The target is a SiaC family regulatory phosphoprotein domain-containing protein from Flavobacteriales, possibly a single domain of it. The binding site lay mainly across its strands, with neighbouring loops and a helix at the edges.

Target sequence: MKFHNLCIGTNGSFEVYQKITNLLGVNPNEEEGFEIWTYQVVTYEEDEYFDYINAFLNLLEPNFEKLKDLNIYQEDVTIWLFYEYEKQCSMSFNPQETKRLGESGVSLNIDCIKKEIYK

Starting binder, a 66-residue helical minibinder: QSLAEYLREVERRIAGTEAPEEIERAIEEFKNAVVGTHEEELQLAIKYIPLFHRRLKKRRRERRRQ

Folding the sequences together gives this model.
Amino acid sequence: MKFHNLCIGTNGSFEVYQKITNLLGVNPNEEEGFEIWTYQVVTYEEDEYFDYINAFLNLLEPNFEKLKDLNIYQEDVTIWLFYEYEKQCSMSFNPQETKRLGESGVSLNIDCIKKEIYK
Amino acid sequence: QSLAEYLREVERRIAGTEAPEEIERAIEEFKNAVVGTHEEELQLAIKYIPLFHRRLKKRRRERRRQ
Repeated sequence: MKFHNLCIGTNGSFEVYQKITNLLGVNPNEEEGFEIWTYQVVTYEEDEYFDYINAFLNLLEPNFEKLKDLNIYQEDVTIWLFYEYEKQCSMSFNPQETKRLGESGVSLNIDCIKKEIYK
Repeated sequence: QSLAEYLREVERRIAGTEAPEEIERAIEEFKNAVVGTHEEELQLAIKYIPLFHRRLKKRRRERRRQ
């Protein structure tokens, strides 16, 4: 199972949180606080590959200037992959998406979580 | 100790420290504690890891400014 998260740090304001939703045009996950705005896409092993880096950058790139108007800078934005794996955590990145990600100033964080069987 | 009780303990530990290396250590300990948990506990962990990392980034920036 893979959890692809677009995470945008806020000032904790519901107003800012709602403005991010309206700006990006996608609904964030259910949340209990407004400190992090999160849009999540989950895929399973049998699902087609989800191109999350390009999909999330497509949402972000037209909107960086408007995000700055909300006091949200590229350093507040992180793309997360949470990869729950049974035997092997395997991934690859093509040169175009790594260049695009580097130029965006947005961080990519990956957490590989081994599924333990002893439980 | 339940995962919810442990999560509250981790939140208090991170809130109570200014040292980025201690926050980083607490995050790694939390990640290791959720290995092999039920899907509900895994989804809770995935919700909080980005929040903890945001606080880590804030403490790192504060140290660099001083």

All structures and effects on binding described here were predicted by computation, and none was measured. The binder met the site chiefly through its third helix, which crossed target Phe3, Trp80 and Phe82. Each mutant was made from, and compared with, the best design so far, called the current lead.

## Mutant 1

Ile46 to Leu with Arg61 to Trp was predicted to be harmless. Leu46 kept the contacts with target Phe3 and Phe82 and reached Ile113, which binder Leu42 stopped touching. Arg61 had only grazed target Glu75, and Trp61 found no lasting partner. Neither mutation was kept.

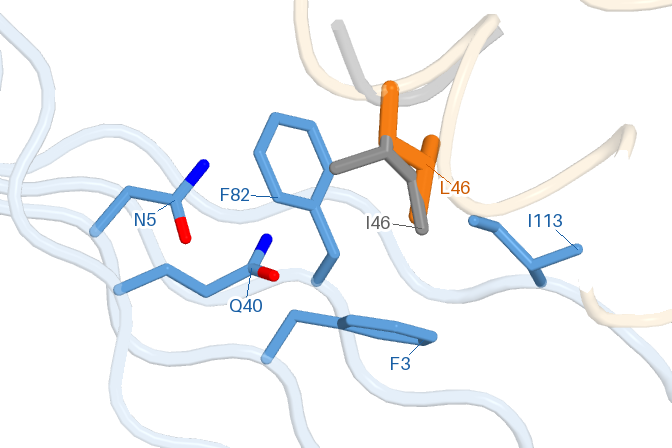
Ile46 to Leu near target Phe3, Phe82 and Ile113, with the old side chain gray, the new one orange and target residues blue. Only one of the repeated predictions is pictured each time, with dashes for its possible hydrogen bonds; only those that persist from model to model count as bonds in the text.

## Mutant 2

Lys47 to Glu with Pro50 to Ala ranked far worse, and the model could not place the binder reliably. Lys47 had formed a salt bridge with target Glu32, while Pro50 had rested against Cys7, Trp80 and Phe82. Charge repulsion, reduced nonpolar contact or both may have been responsible.

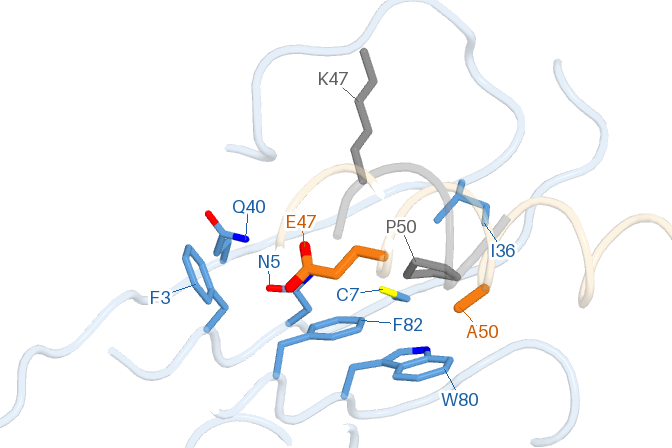
Lys47 to Glu and Pro50 to Ala, laid onto the earlier design's pose, near target Cys7, Trp80 and Phe82.

## Mutant 3

Lys47 to Gln with Ile49 to Arg was predicted to be harmful, and the binding position was uncertain. Glutamine lacks the charge for a salt bridge to target Glu32, and arginine brought a charge where Ile49 had lain against Trp80 and Phe82. Either change could have accounted for the decline.

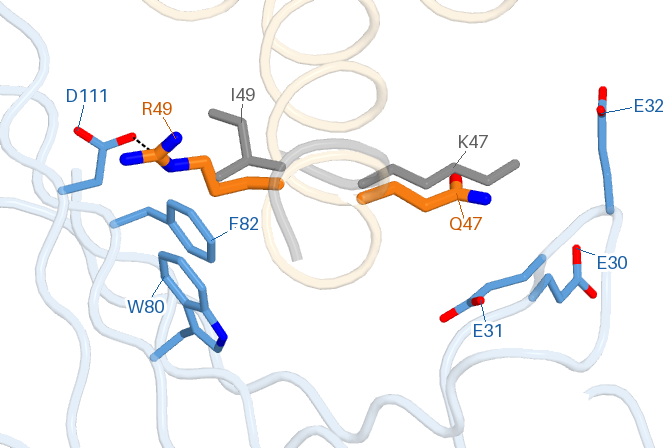
Ile49 to Arg and Lys47 to Gln, with target Glu32, Trp80 and Phe82.

## Mutant 4

Leu51 to Asp with Lys57 to Phe made binding far less likely, by the model, and gave no dependable placement. Leu51 had touched target Glu35 and Ile36, an acidic and nonpolar setting that probably suited aspartate poorly. Phenylalanine also could not reproduce the hydrogen bond from Lys57 to the backbone of target Glu75.

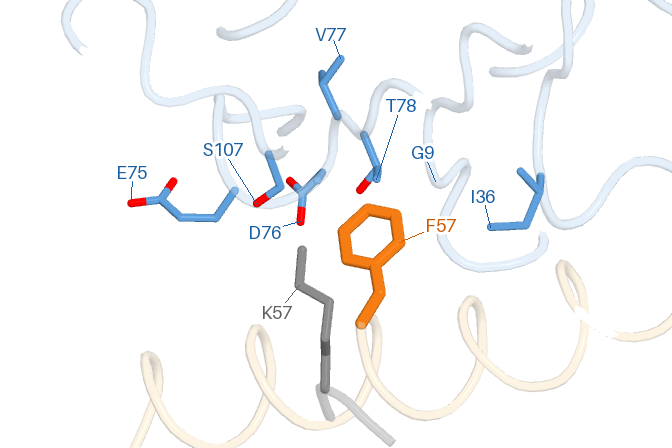
Lys57 to Phe near target Glu75, Asp76 and Thr78.

## Mutant 5

Arg54 to Tyr ranked better and became the current lead. Arg54 had touched target Gly9 and Ile36, hydrogen-bonded to the Thr10 backbone and formed a salt bridge with Asp76. Tyr54 lay against Gly9 and Glu35 and bonded to the Asn11 backbone, while binder Arg61 took over the salt bridge. A flat ring may have fitted well over glycine, which has no side chain.

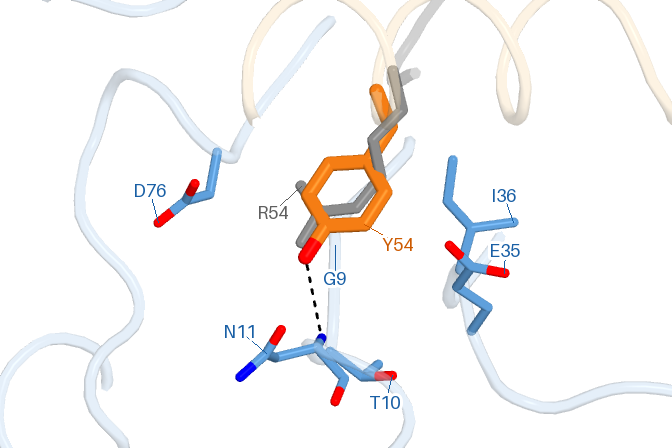
Arg54 to Tyr among target Gly9, Thr10, Asn11, Glu35 and Asp76.

## Mutant 6

Ile46 to Asp with Ile49 to Asn was predicted to be very harmful, leaving the binder's position unresolved. Between them, the isoleucines had covered target Phe3, Trp80 and Phe82. Small polar side chains probably could not repay the cost of shedding water against these aromatic rings.

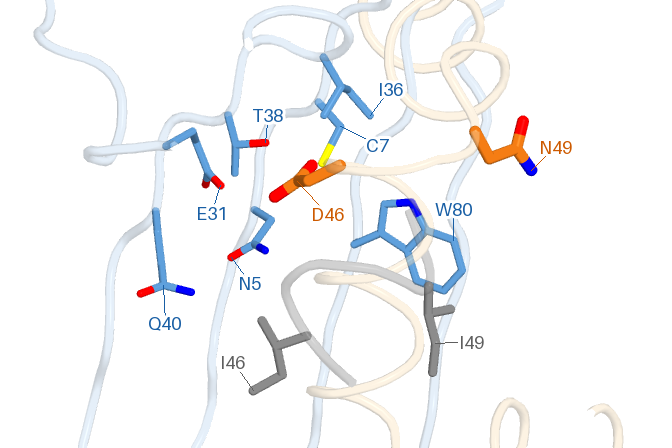
Ile46 to Asp and Ile49 to Asn, laid onto the earlier design's pose, near target Asn5, Gln40 and Trp80.

## Mutant 7

Leu51 to Ile left the ranking about level and was not kept. The side chain's contact shifted from target Glu35 to Ile36, which binder Tyr54 now also touched. The position appeared to accept either nonpolar shape.

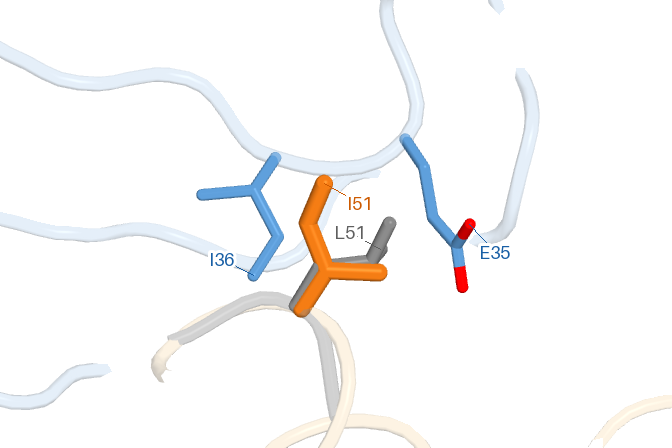
Leu51 to Ile beside target Glu35 and Ile36.

## Mutant 8

Leu3 to Phe with Ile46 to Val was far more likely to bind, by the model, and became the current lead. Binder position 3, in the first helix, had no stable target contact before or after. Val46 touched target Phe3 and Phe82 as isoleucine had, and binder Glu39 gained contact with target Met1. These small differences did not explain so large a gain, and neither mutation could be credited alone.

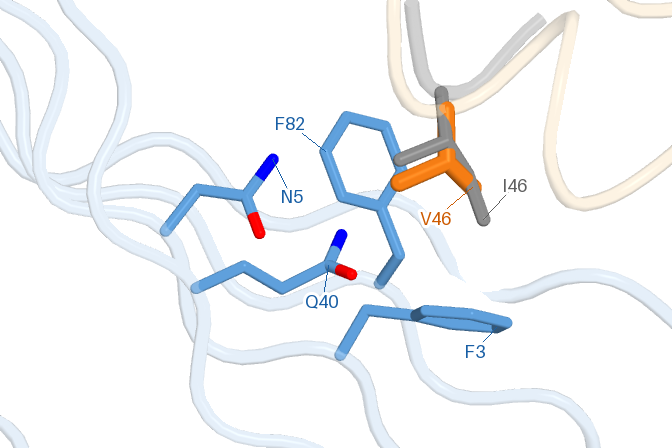
Ile46 to Val near target Phe3 and Phe82.

## Mutant 9

Tyr54 to His with Arg55 to Gln was predicted to be harmless but was not adopted. His54 retained the contacts with target Gly9 and Glu35 and hydrogen-bonded to the Thr10 backbone, consistent with a ring suiting this spot. Gln55 replaced the salt bridge to Glu35 with a hydrogen bond, suggesting that the charge was dispensable.

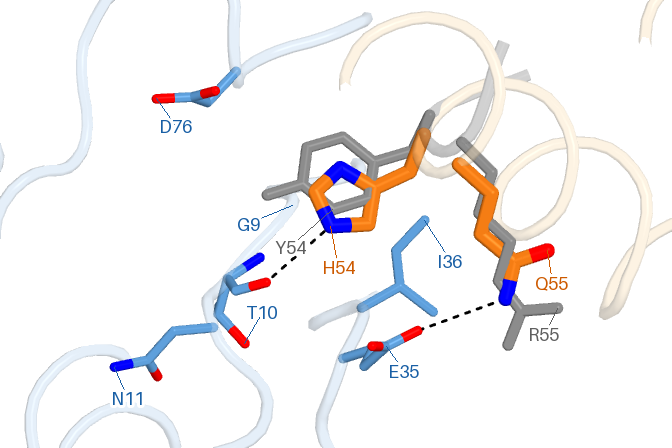
Tyr54 to His and Arg55 to Gln, with target Gly9, Thr10 and Glu35.

## Mutant 10

Lys31 to Arg with Pro50 to Arg ranked far worse. In the second helix, Arg31 lost the salt bridge that lysine had made with target Asp111. Arg50 kept proline's neighbours, reached target Asn5 and Thr38, and formed a salt bridge with Glu31. These additions may have been outweighed by placing a long, charged side chain against Cys7, Trp80 and Phe82.

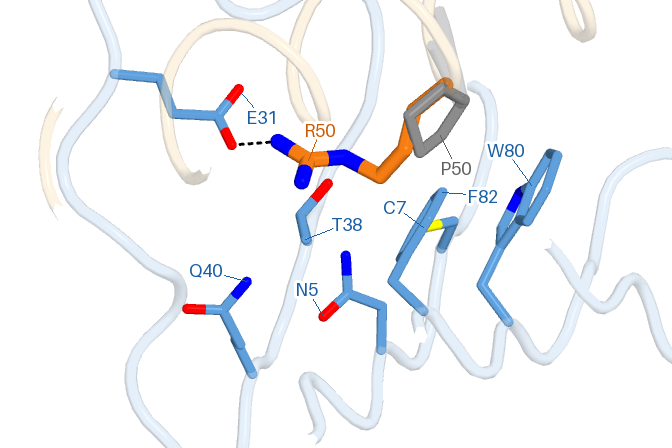
Pro50 to Arg among target Cys7, Glu31, Trp80 and Phe82.

## Mutant 11

Pro50 to Lys, on its own, was predicted to be very harmful. Lys50 still touched target Cys7, Trp80 and Phe82 and added a hydrogen bond to Asn5. Further along the helix, however, binder Lys57 lost a hydrogen bond to target Thr78, and Lys58 lost its salt bridge to Glu35. Proline's compact nonpolar ring, or its influence on helix shape, probably seated the binder better.

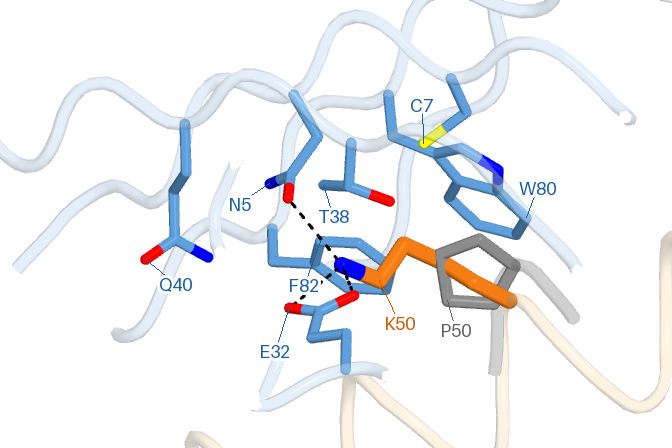
Pro50 to Lys among target Asn5, Cys7, Trp80 and Phe82.

## Mutant 12

Leu42 to Val with Ile49 to Asp was far less likely to bind, by the model. Val42 kept target Phe3 and Ile113 but no longer reached Glu84. Asp49 remained against Trp80 and Phe82, close to the like charge of target Asp111, whose salt bridge with binder Lys31 disappeared. Repulsion and burial of the acid were plausible causes, although the shorter Val42 may have contributed.

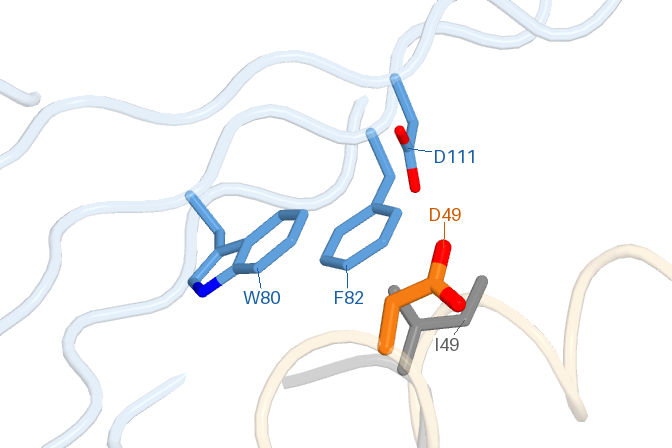
Ile49 to Asp near target Trp80, Phe82 and Asp111.

## Mutant 13

Lys31 to Gln with Leu42 to Met ranked about the same, so the current lead stood. Gln31 held target Asp111 through a hydrogen bond in place of the salt bridge. Met42 kept Phe3 and Ile113 while losing Glu84, so neither that contact nor the charge at position 31 seemed essential.

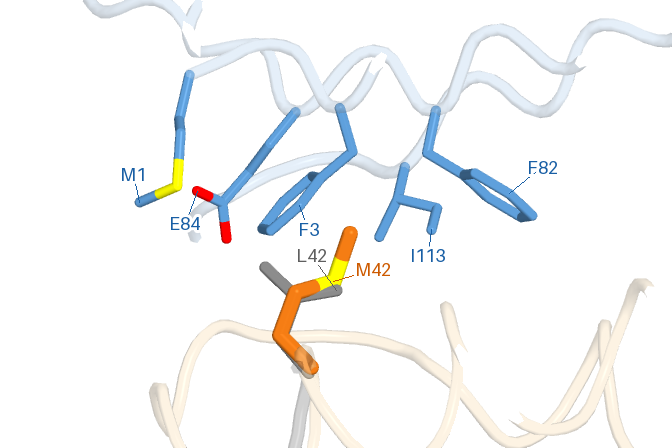
Leu42 to Met near target Phe3, Glu84 and Ile113.

## Mutant 14

Thr37 to Val with Gln43 to Arg was predicted to be helpful, and both were carried forward. Loop position 37 stayed peripheral, brushing target Glu84 instead of Glu116 and Tyr118. Arg43 preserved the contact with target Phe3 and added a hydrogen bond to Tyr44. Binder Val34, His38 and Tyr54 also engaged target Ile113, Tyr118 and Asp76, respectively. The wider interface may explain the gain, though the mutations were not tested separately.

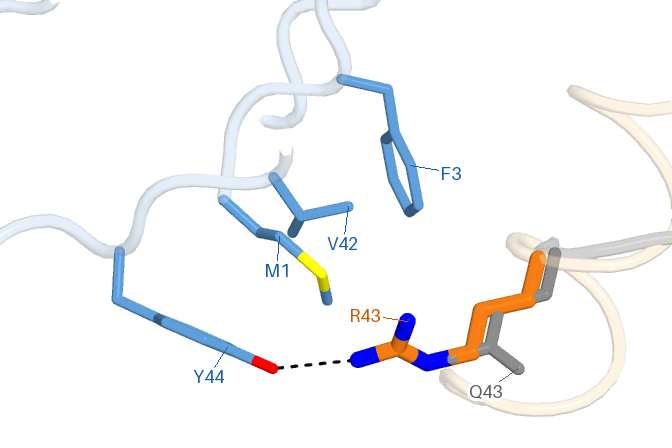
Gln43 to Arg near target Phe3 and Tyr44.

## Mutant 15

Val35 to Ile with Leu42 to Ile ranked worse. Loop position 35 had only marginal contacts with either side chain. Ile42 retained target Phe3 but lost Glu84 and Ile113, and binder Tyr54 lost its hold on target Asp76. Like valine, isoleucine branches close to the backbone, which may have fitted position 42 less well than leucine or methionine.

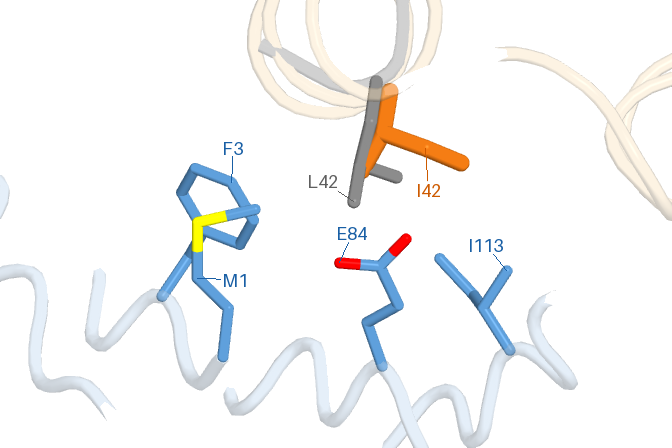
Leu42 to Ile near target Phe3, Glu84 and Ile113.

## Mutant 16

Arg61 to Lys was about as likely to bind, by the model, and was not kept. Arg61 had formed salt bridges with target Glu75 and Asp76 and bonded to the Glu75 backbone. Lys61 retained only the Glu75 salt bridge, suggesting that the other interactions at this edge added little.

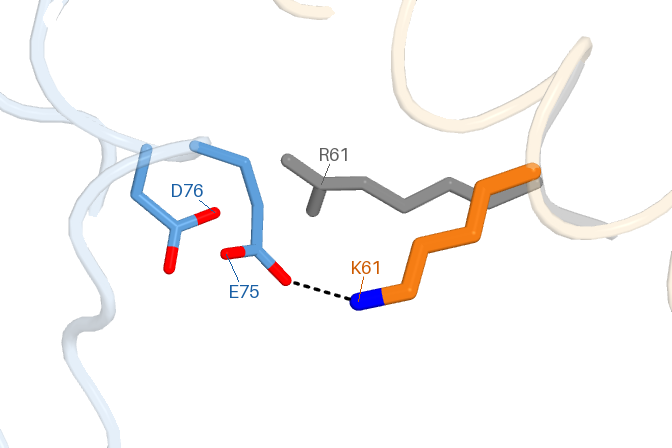
Arg61 to Lys beside target Glu75 and Asp76.

## The final design and the target's preferences

Mutant 14 was the best overall, ranking far better than the starting binder and having a confidently predicted interface. It carried Leu3 to Phe, Thr37 to Val, Gln43 to Arg, Ile46 to Val and Arg54 to Tyr.

Final sequence: QSFAEYLREVERRIAGTEAPEEIERAIEEFKNAVVGVHEEELRLAVKYIPLFHYRLKKRRRERRRQ

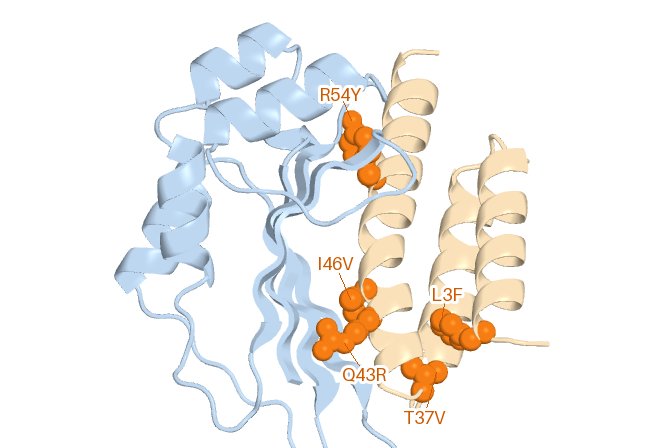
The final complex, with the target pale blue, the binder pale orange and side chains that differ from the start as orange spheres.

The predictions favored a nonpolar centre, with binder Leu42, Val46, Ile49 and Pro50 covering target Phe3, Cys7, Trp80, Phe82 and Ile113. Methionine was tolerated at binder position 42, and leucine or isoleucine served at 51. Binder Phe3 accompanied Val46 in the largest gain, despite lying away from the interface.

Around that centre, the model favored a ring at binder position 54, over target Gly9, and a design with Arg43 reaching target Tyr44. Basic or hydrogen-bonding side chains at binder positions 31, 55 and 61 suited the acidic rim, where individual salt bridges often appeared replaceable.

The clearest change to avoid was a long, charged replacement for Pro50. The predictions also disfavored polar or charged residues at 46, 49 and 51, valine or isoleucine at 42, and the loss of Lys47 or Lys57, although that evidence came entirely from paired mutations.